The target is a bacterial ribonuclease H, an enzyme that cleaves the RNA strand of RNA–DNA hybrids. The site lies mainly across helices and adjoining loops, where arginines and lysines mix with polar and hydrophobic side chains. The binder is a 64-residue helical minibinder. All structures and binding outcomes here are computed, and none comes from an experiment.

Target sequence: MCNDLYLFTDGSVNPQSKVGYGAFLCLSSLSISLEEAKSRVKLNRFENTSSTKLELQILLLALNEIDSDNCHVIVYTDSQNIIGLPGRRERFEKNDYRSKNGKLIANHELYQEFYRLTDRLKCEFVKVEGHKASGQKDHVDQYFTLVDRATRAALRKGR

Starting binder sequence: SLEAAIRLTRSLIRFWRRQIAAVQAKHGPEGDGKEARDKLDEKEFVLEDDQETLAKLLAIRAAQ

A model of the two together, with the target as the first chain:
């Protein structure tokens, strides 16, 4: 039986090279020390991606690593694209993931996988505000900062 | 709440408009290649969906 999981995801992309790094942190409790949480951050390198695509790619990778069905996963993200996805399902499915010109929407397979996983895992999405001053950060903001910093550090090294 | 949903939807609309403008600045208003056109097509679909959502939310507020 799976209790709540707290998932933090973020990504950073070099728009020139189109290489990016996504990172995620999955916690069973929000009382874990920042030192322990930092050690659990996972990174993945992606090629030929973009900021919005990468944010979705790392989220899907993280959700696929959760083996239990019907876990309640609380996802913390600053991605406007991801925050909008639950409400967009009806339009995508009504149109069979096609634009008004009849072509399949770019990244449609990622959107389909998002809905498959969120049907299995009972996801809740929480928008995290980026760019807070460090004195204004709460505990959730601190965990998100670990993930954000990991992606930026990885991108700088991979340049 | 209804007001929170309206604020979120307006924020999404502004975000997608900026994204579209950024692609157009690099690649022209119609996109200068398959990749750019596909990006614009996807973003325009999403923008139109958010605009429709906002219209529905505003209609609900007006009926209260």
């Amino acid at each position: 039986m799976c209790n709540d999981l707290y998932l933090f995801t973020d990504g950073s992309v070099n728009p020139q090279s189109k290489v990016g790094y996504g990172a995620f942190l999955c916690l069973s409790s929000l009382s874990i020390s920042l030192e322990e949480a930092k050690s659990r951050v996972k990174l993945n390198r992606f090629e030929n991606t973009s900021s919005t695509k990468l944010e979705l790619q790392i989220l899907l990778l993280a959700l696929n690593e959760i083996d239990s069905d019907n876990c309640h996963v609380i996802v913390y993200t600053d991605s406007q694209n991801i925050i909008g996805l639950p409400g967009r399902r009806e339009r995508f499915e009504k149109n069979d993931y096609r634009s008004k010109n009849g072509k399949l929407i770019a990244n449609h397979e990622l959107y389909q996988e998002f809905y498959r996983l969120t049907d299995r895992l009972k996801c809740e999405f929480v928008k995290v505000e980026g760019h807070k001053a460090s004195g204004q950060k709460d505990h959730v903001d601190q965990y998100f900062t670990l993930v954000d910093r990991a992606t930026r550090a990885a991108l700088r090294k991979g340049r | 709440s209804l007001e929170a949903a309206i604020r979120l939807t307006r924020s999404l609309i502004r975000f997608w408009r900026r994204q579209i403008a950024a692609v157009q600045a690099k690649h022209g208003p119609e996109g200068d290649g398959k990749e750019a056109r596909d990006k614009l097509d996807e973003k325009e679909f999403v923008l139109e969906d958010d605009q429709e959502t906002l219209a529905k939310l505003l209609a609900i507020r007006a009926a209260q």

At the start, the binder's first helix lies against target Gln80, Asn81 and Ile83. Its second helix presents Phe45, Val46 and a series of acidic residues to a target surface that includes Arg88, Arg91, Phe92, Tyr111 and the loop from Ser99 to Ala106. This design is the first running best.

## Trial 1: D41T and E52Y

The binder is altered by D41T and E52Y, and its predicted grip on the target loosens. Binder Asp41 originally hydrogen-bonds to target Ser99, while Glu52 forms a salt bridge with target Arg91. The variant cannot be placed reliably on the target, and neither mutation can be blamed alone.

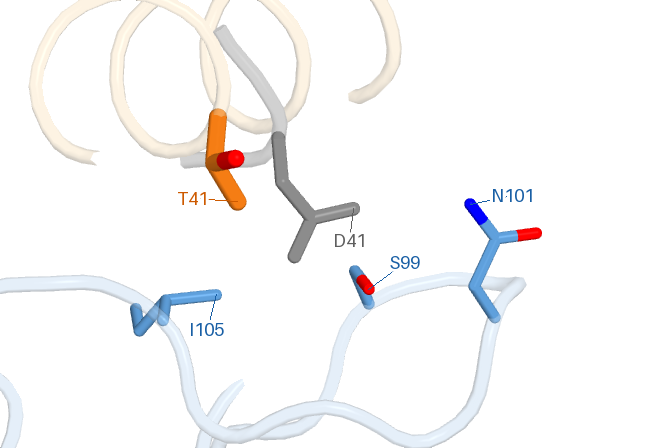
D41T is shown with the old side chain in gray, the new one in orange, and target Ser99, Asn101 and Ile105 in blue. Each close-up shows one of several predicted models, with close polar atoms joined by dashes; the text counts only contacts that most of the models share.

## Trial 2: E35V and E42P

The variant with E35V and E42P has lower predicted affinity than the running best. It gives up binder Glu35, which pairs with target Lys18, and Glu42, which rests against target Ile105 and Ala106 and hydrogen-bonds to Tyr111. No dependable bound structure emerges. Proline may distort the second helix, but its effect is not isolated.

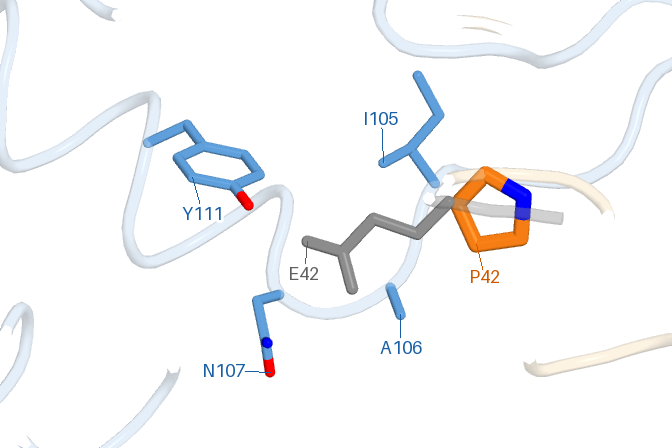
E42P is shown with target Ile105, Ala106, Asn107 and Tyr111.

## Trial 3: E35D and F45S

Per the model, E35D with F45S probably lowers affinity. Binder Phe45 nestles among target Arg91, Phe92, Asn95 and Ile105, a space serine is likely too small to fill. The shorter Asp35 might also struggle to reach target Lys18. The variant's placement is uncertain, so both explanations remain open.

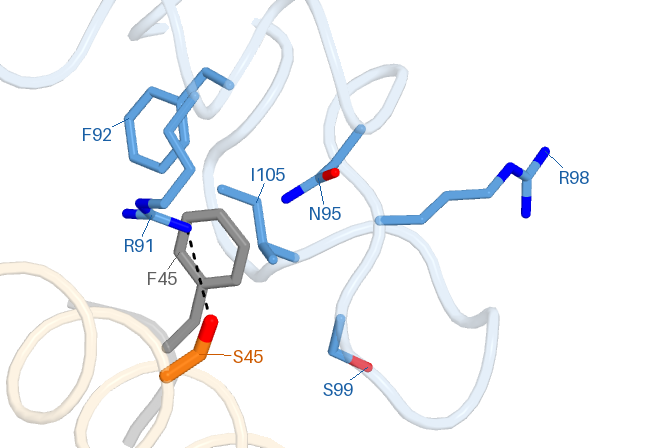
F45S is shown with target Arg91, Phe92, Asn95 and Ile105.

## Trial 4: D50A

According to the structural model, D50A decreases binding. Binder Asp50 forms a salt bridge with target Arg88, which alanine cannot do. Losing that charge pair is a plausible cause, though the variant has no trustworthy bound structure to inspect.

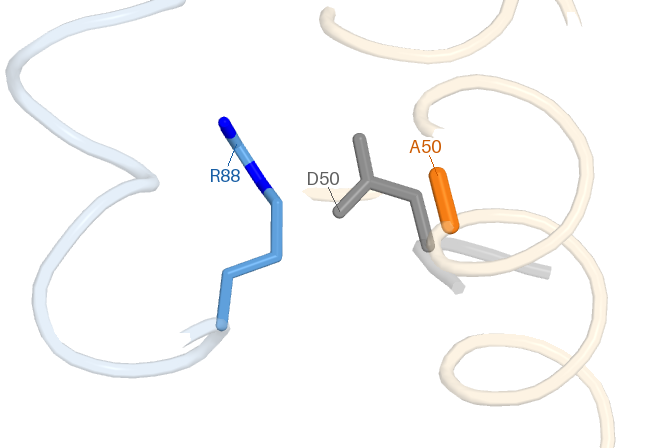
D50A is shown with target Arg88.

## Trial 5: D41N

For D41N, the predicted binding is about unchanged relative to the running best. Binder Asn41 keeps the hydrogen bond that aspartate makes to target Ser99, suggesting that this contact needs a small polar group more than a negative charge. The mutation is not carried forward.

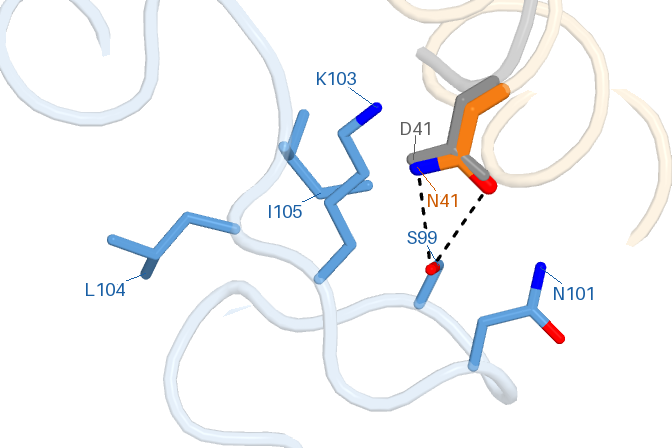
D41N is shown with target Ser99, Asn101, Lys103 and Ile105.

## Trial 6: F45M

With F45M, predicted binding goes down, and the binder's position becomes uncertain. Methionine is hydrophobic but flexible, and it lacks the flat ring that binder Phe45 sets among target Arg91, Phe92, Asn95 and Ile105. Hydrophobic character alone appears insufficient here.

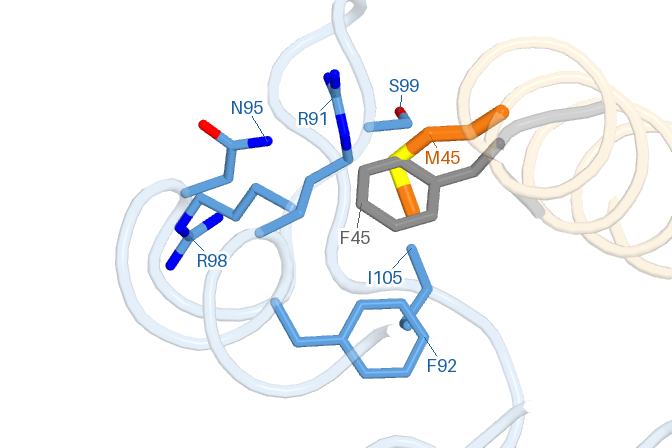
F45M is shown with target Arg91, Phe92, Asn95 and Ile105.

## Trial 7: V46F

The binder is altered by V46F, and its modelled grip tightens. Binder Val46 contacts only target Arg88. Phenylalanine keeps that contact, extends to target Phe92 and Tyr111, and adds a backbone hydrogen bond to Arg88. The larger ring probably covers an aromatic patch that valine cannot reach. V46F is carried forward in the new running best.

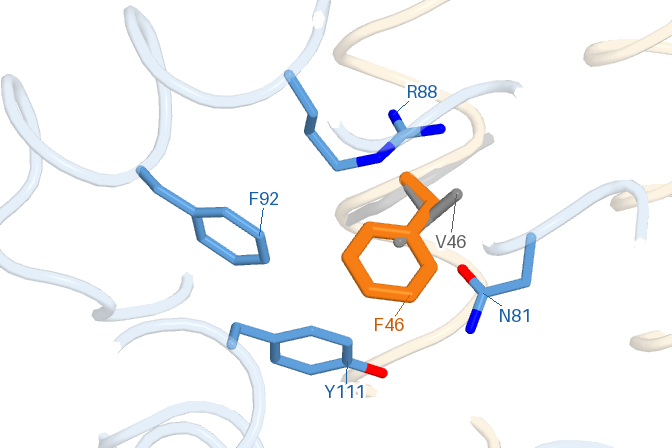
V46F is shown with target Asn81, Arg88, Phe92 and Tyr111.

## Trial 8: D49N

The D49N variant's predicted affinity is far lower than that of the running best. Before the mutation, binder Asp49 forms a salt bridge with target Arg88 and lies against Arg91. Afterward, no bound arrangement is convincing. Asparagine is nearly the same size as aspartate, so the loss points to a need for negative charge beside these arginines.

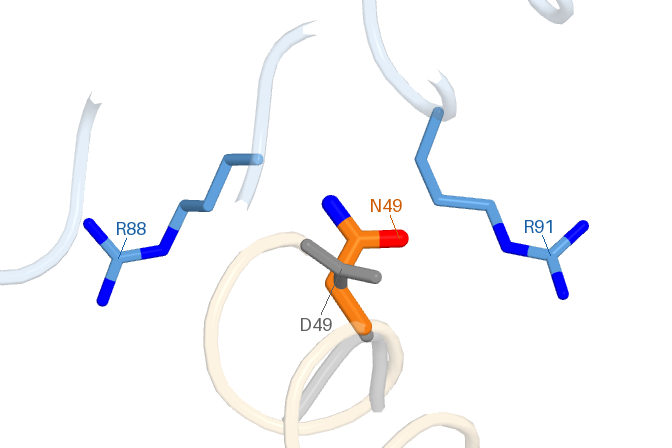
D49N is shown with target Arg88 and Arg91.

## Trial 9: E48L

Per the model, E48L probably lowers affinity. In the running best, binder Glu48 forms salt bridges with target Arg91 and Lys100, whereas leucine only grazes Arg91. Hydrogen bonds from binder Asp41 to target Asn101 and from the binder's Phe46 backbone to target Arg88 also disappear. A nonpolar side chain seems poorly suited to these charged neighbors.

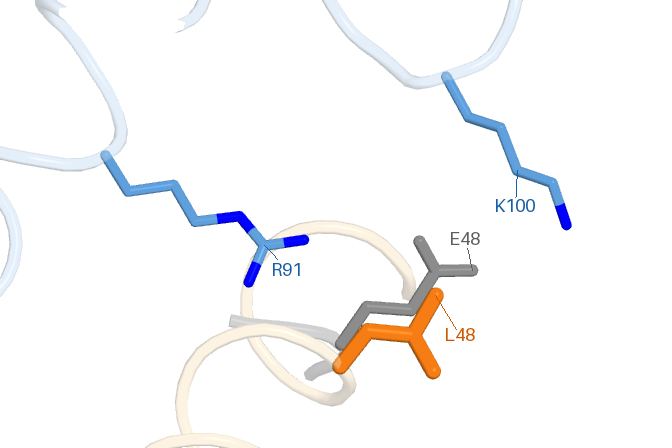
E48L is shown with target Arg91 and Lys100.

## Trial 10: W16Y

According to the structural model, W16Y increases binding. On the binder's first helix, Trp16 simply rests against target Asn81, while Tyr16 hydrogen-bonds to it. A smaller ring bearing a hydroxyl probably suits this polar amide better. W16Y joins V46F in the running best.

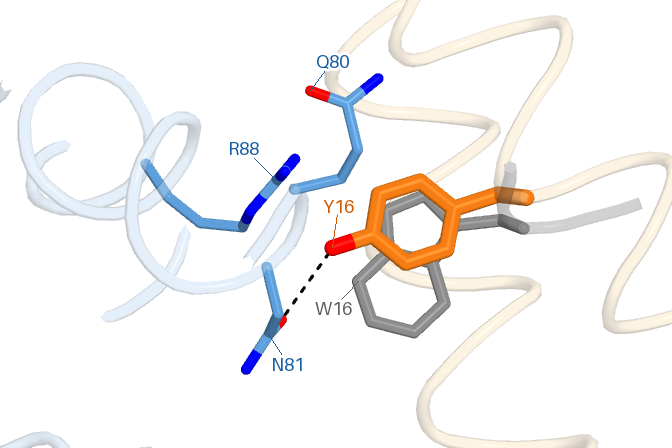
W16Y is shown with target Gln80, Asn81 and Arg88.

## Trial 11: F15I and D49P

For F15I with D49P, the prediction is weaker binding than the running best. Binder Ile15 still contacts target Gln80, and Pro49 touches target Arg88 and Arg91 but has no salt bridge. Elsewhere, binder Glu35 loses its pairing with target Lys18, and binder Lys34 approaches the like charge of target Lys103. New contacts at binder Asp38 apparently do not compensate. Lost charge and helix strain may contribute, but the two mutations cannot be separated.

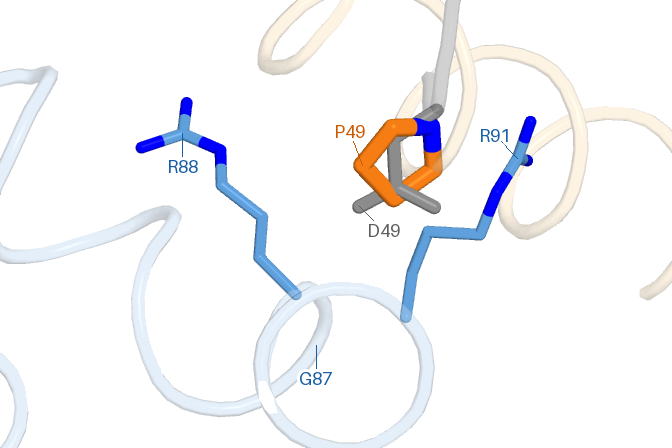
D49P is shown with target Gly87, Arg88 and Arg91.

## Trial 12: F45K

With F45K, predicted binding falls sharply, leaving no reliable picture of the complex. The mutation removes the binder's ring from target Phe92 and Ile105 and would put a positive charge near target Arg91. Lost packing, compounded by repulsion, could explain why the drop is steeper than with methionine.

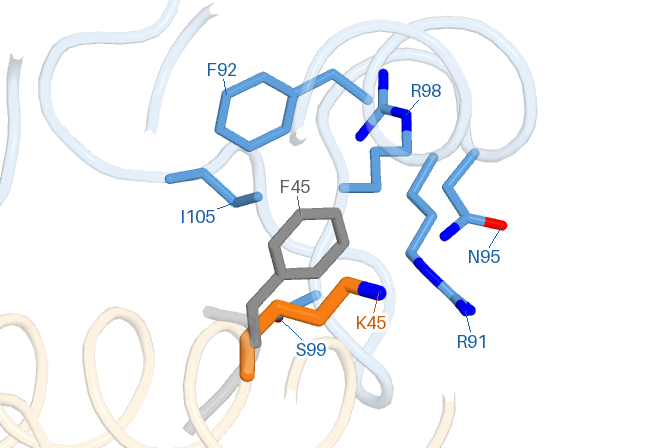
F45K is shown with target Arg91, Phe92, Asn95 and Ile105.

## Trial 13: D50A

The binder, now carrying Tyr16 and Phe46, is again altered by D50A, and its predicted grip loosens. This time the complex can be inspected: the salt bridge to target Arg88 is gone, and Ala50 makes no lasting contact. Arg88 gains a hydrogen bond with binder Tyr16 and closer contact with Asp49, but loses its bond to the binder's Phe46 backbone. These adjustments apparently cannot replace the charge pair.

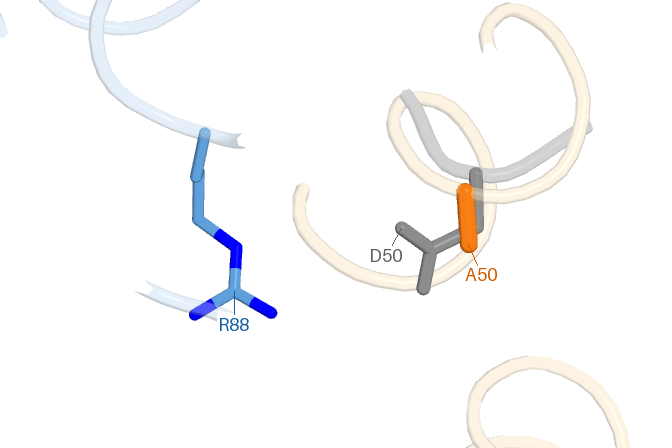
D50A is shown beside target Arg88.

## Trial 14: A22G and K43F

The variant with A22G and K43F has higher predicted affinity than the running best. Binder position 22, on the first helix, makes no persistent target contact as either residue. Position 43, on the second, only brushes target Thr52 before and after. Binder Glu48 also loses its salt bridge to target Arg91. The contacts do not explain the gain, and neither mutation can take sole credit. Both are carried forward.

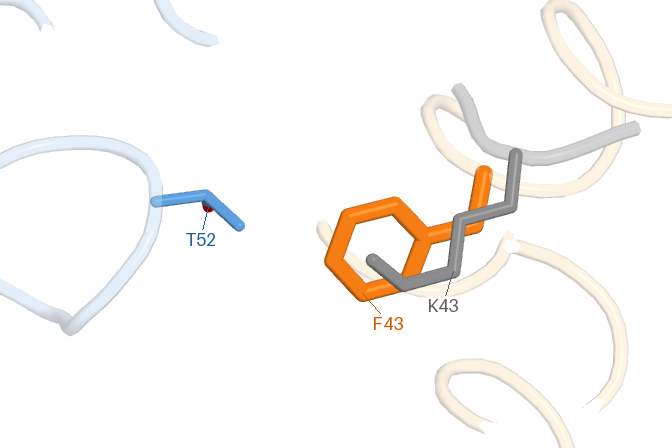
K43F is shown with target Thr52.

## Trial 15: Y16S

Per the model, Y16S probably lowers affinity. The hydrogen bond from binder Tyr16 to target Asn81 gives way to a glancing contact with target Arg88, and binder Phe45 loses touch with target Ser99. Serine also has a hydroxyl, but likely lacks the reach to bring it to Asn81.

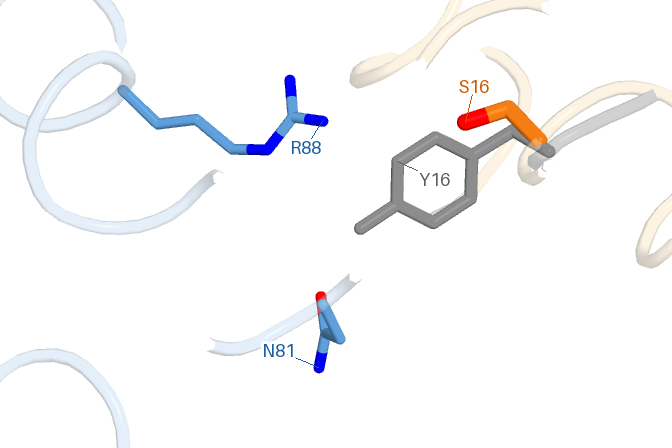
Y16S is shown with target Asn81 and Arg88.

## Trial 16: D38P and E42D

According to the structural model, D38P with E42D decreases binding. Binder position 38 loses its salt bridge to target Lys103. The shorter Asp42 still contacts target Ile105 but hydrogen-bonds to the target's Ala106 backbone instead of Tyr111. Binder Asp41 also loses its bond to target Ser99. These changes, or proline's strain on the helix, could each contribute.

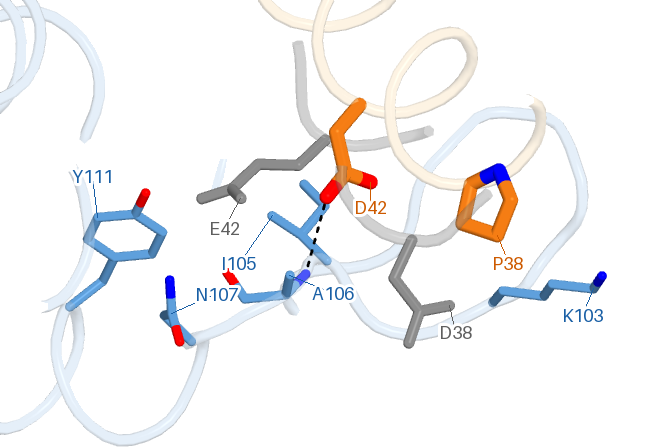
E42D and D38P are shown with target Lys103, Ile105, Ala106 and Tyr111.

## Trial 17: F15E

For F15E, the prediction is much weaker binding than the running best. Binder Phe15 lies across target Gln80 and Asn81, while glutamate finds no stable partner. Binder Leu12 and Phe45 also lose contact with target Gly84 and Ser99, respectively. The ring probably helps seat the first helix, a job an acid does poorly even though the site as a whole is basic.

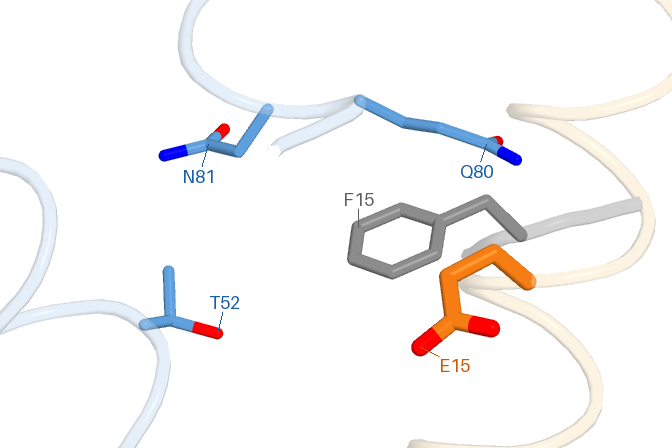
F15E is shown with target Thr52, Gln80 and Asn81.

## Trial 18: D41Y

With D41Y, predicted binding drops steeply. Binder Tyr41 leans on target Lys103 instead of hydrogen-bonding to Ser99, and binder Phe45 loses contact with target Asn95. Since neutral asparagine is tolerated at this position, bulk and the missing hydrogen bond are likelier causes than lost charge.

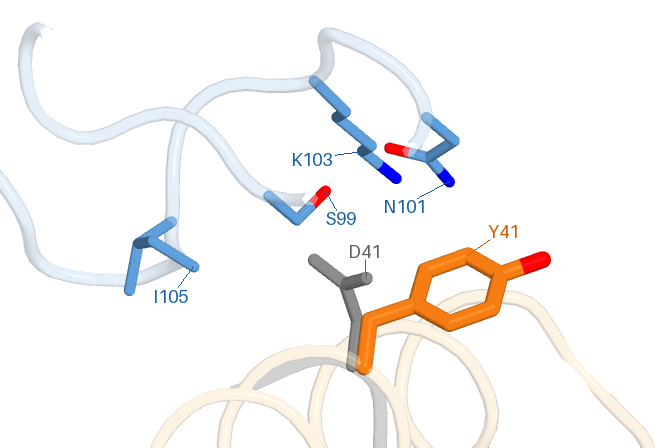
D41Y is shown with target Ser99, Asn101, Lys103 and Ile105.

## The final design and what the target favors

The overall best is the design from trial 14, carrying W16Y, A22G, K43F and V46F. Its predicted binding is far better than that of the starting design, and its interface is modelled with confidence.

Final binder sequence: SLEAAIRLTRSLIRFYRRQIAGVQAKHGPEGDGKEARDKLDEFEFFLEDDQETLAKLLAIRAAQ

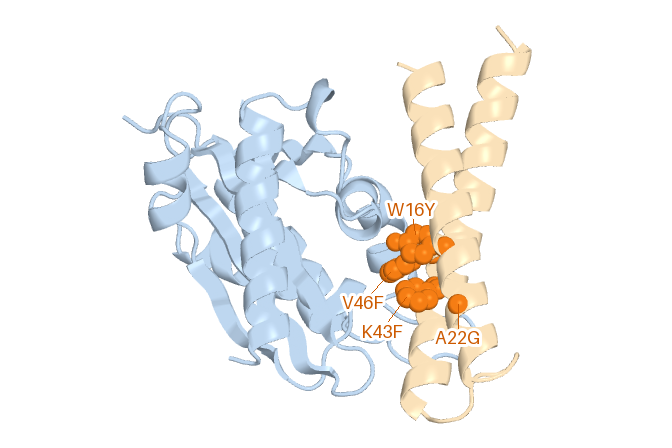
The final complex is shown with the target in pale blue, the binder in pale orange, and side chains that differ from the start as orange spheres.

The predictions favor an aromatic center on the binder's second helix. Phe45 fits among target Arg91, Phe92, Asn95, Ser99 and Ile105, and binder Phe46 reaches target Arg88, Phe92 and Tyr111. On the first helix, they favor Phe15 against target Gln80 and Asn81, and a tyrosine at position 16 that can hydrogen-bond to Asn81. Binder Gly22 and Phe43 are supported only as a pair.

Around that center, the predictions favor acids facing the target's basic residues. The clearest cases are binder Asp49 and Asp50 at target Arg88, and binder Glu48 at target Lys100. Binder Glu35, Asp38, Glu42 and Glu52 engage target Lys18, Lys103, Tyr111 and Arg91, respectively, though their importance rests only on paired mutations. Binder position 41 suits aspartate or asparagine, either of which bonds to target Ser99.

The predictions argue against neutralizing binder positions 48 to 50, replacing the ring at 45 (especially with a positive charge), putting an acid at 15, shrinking 16 to serine, or adding a bulky ring at 41. Proline in the second helix is also best avoided, although each such variant carries another mutation that may share the blame.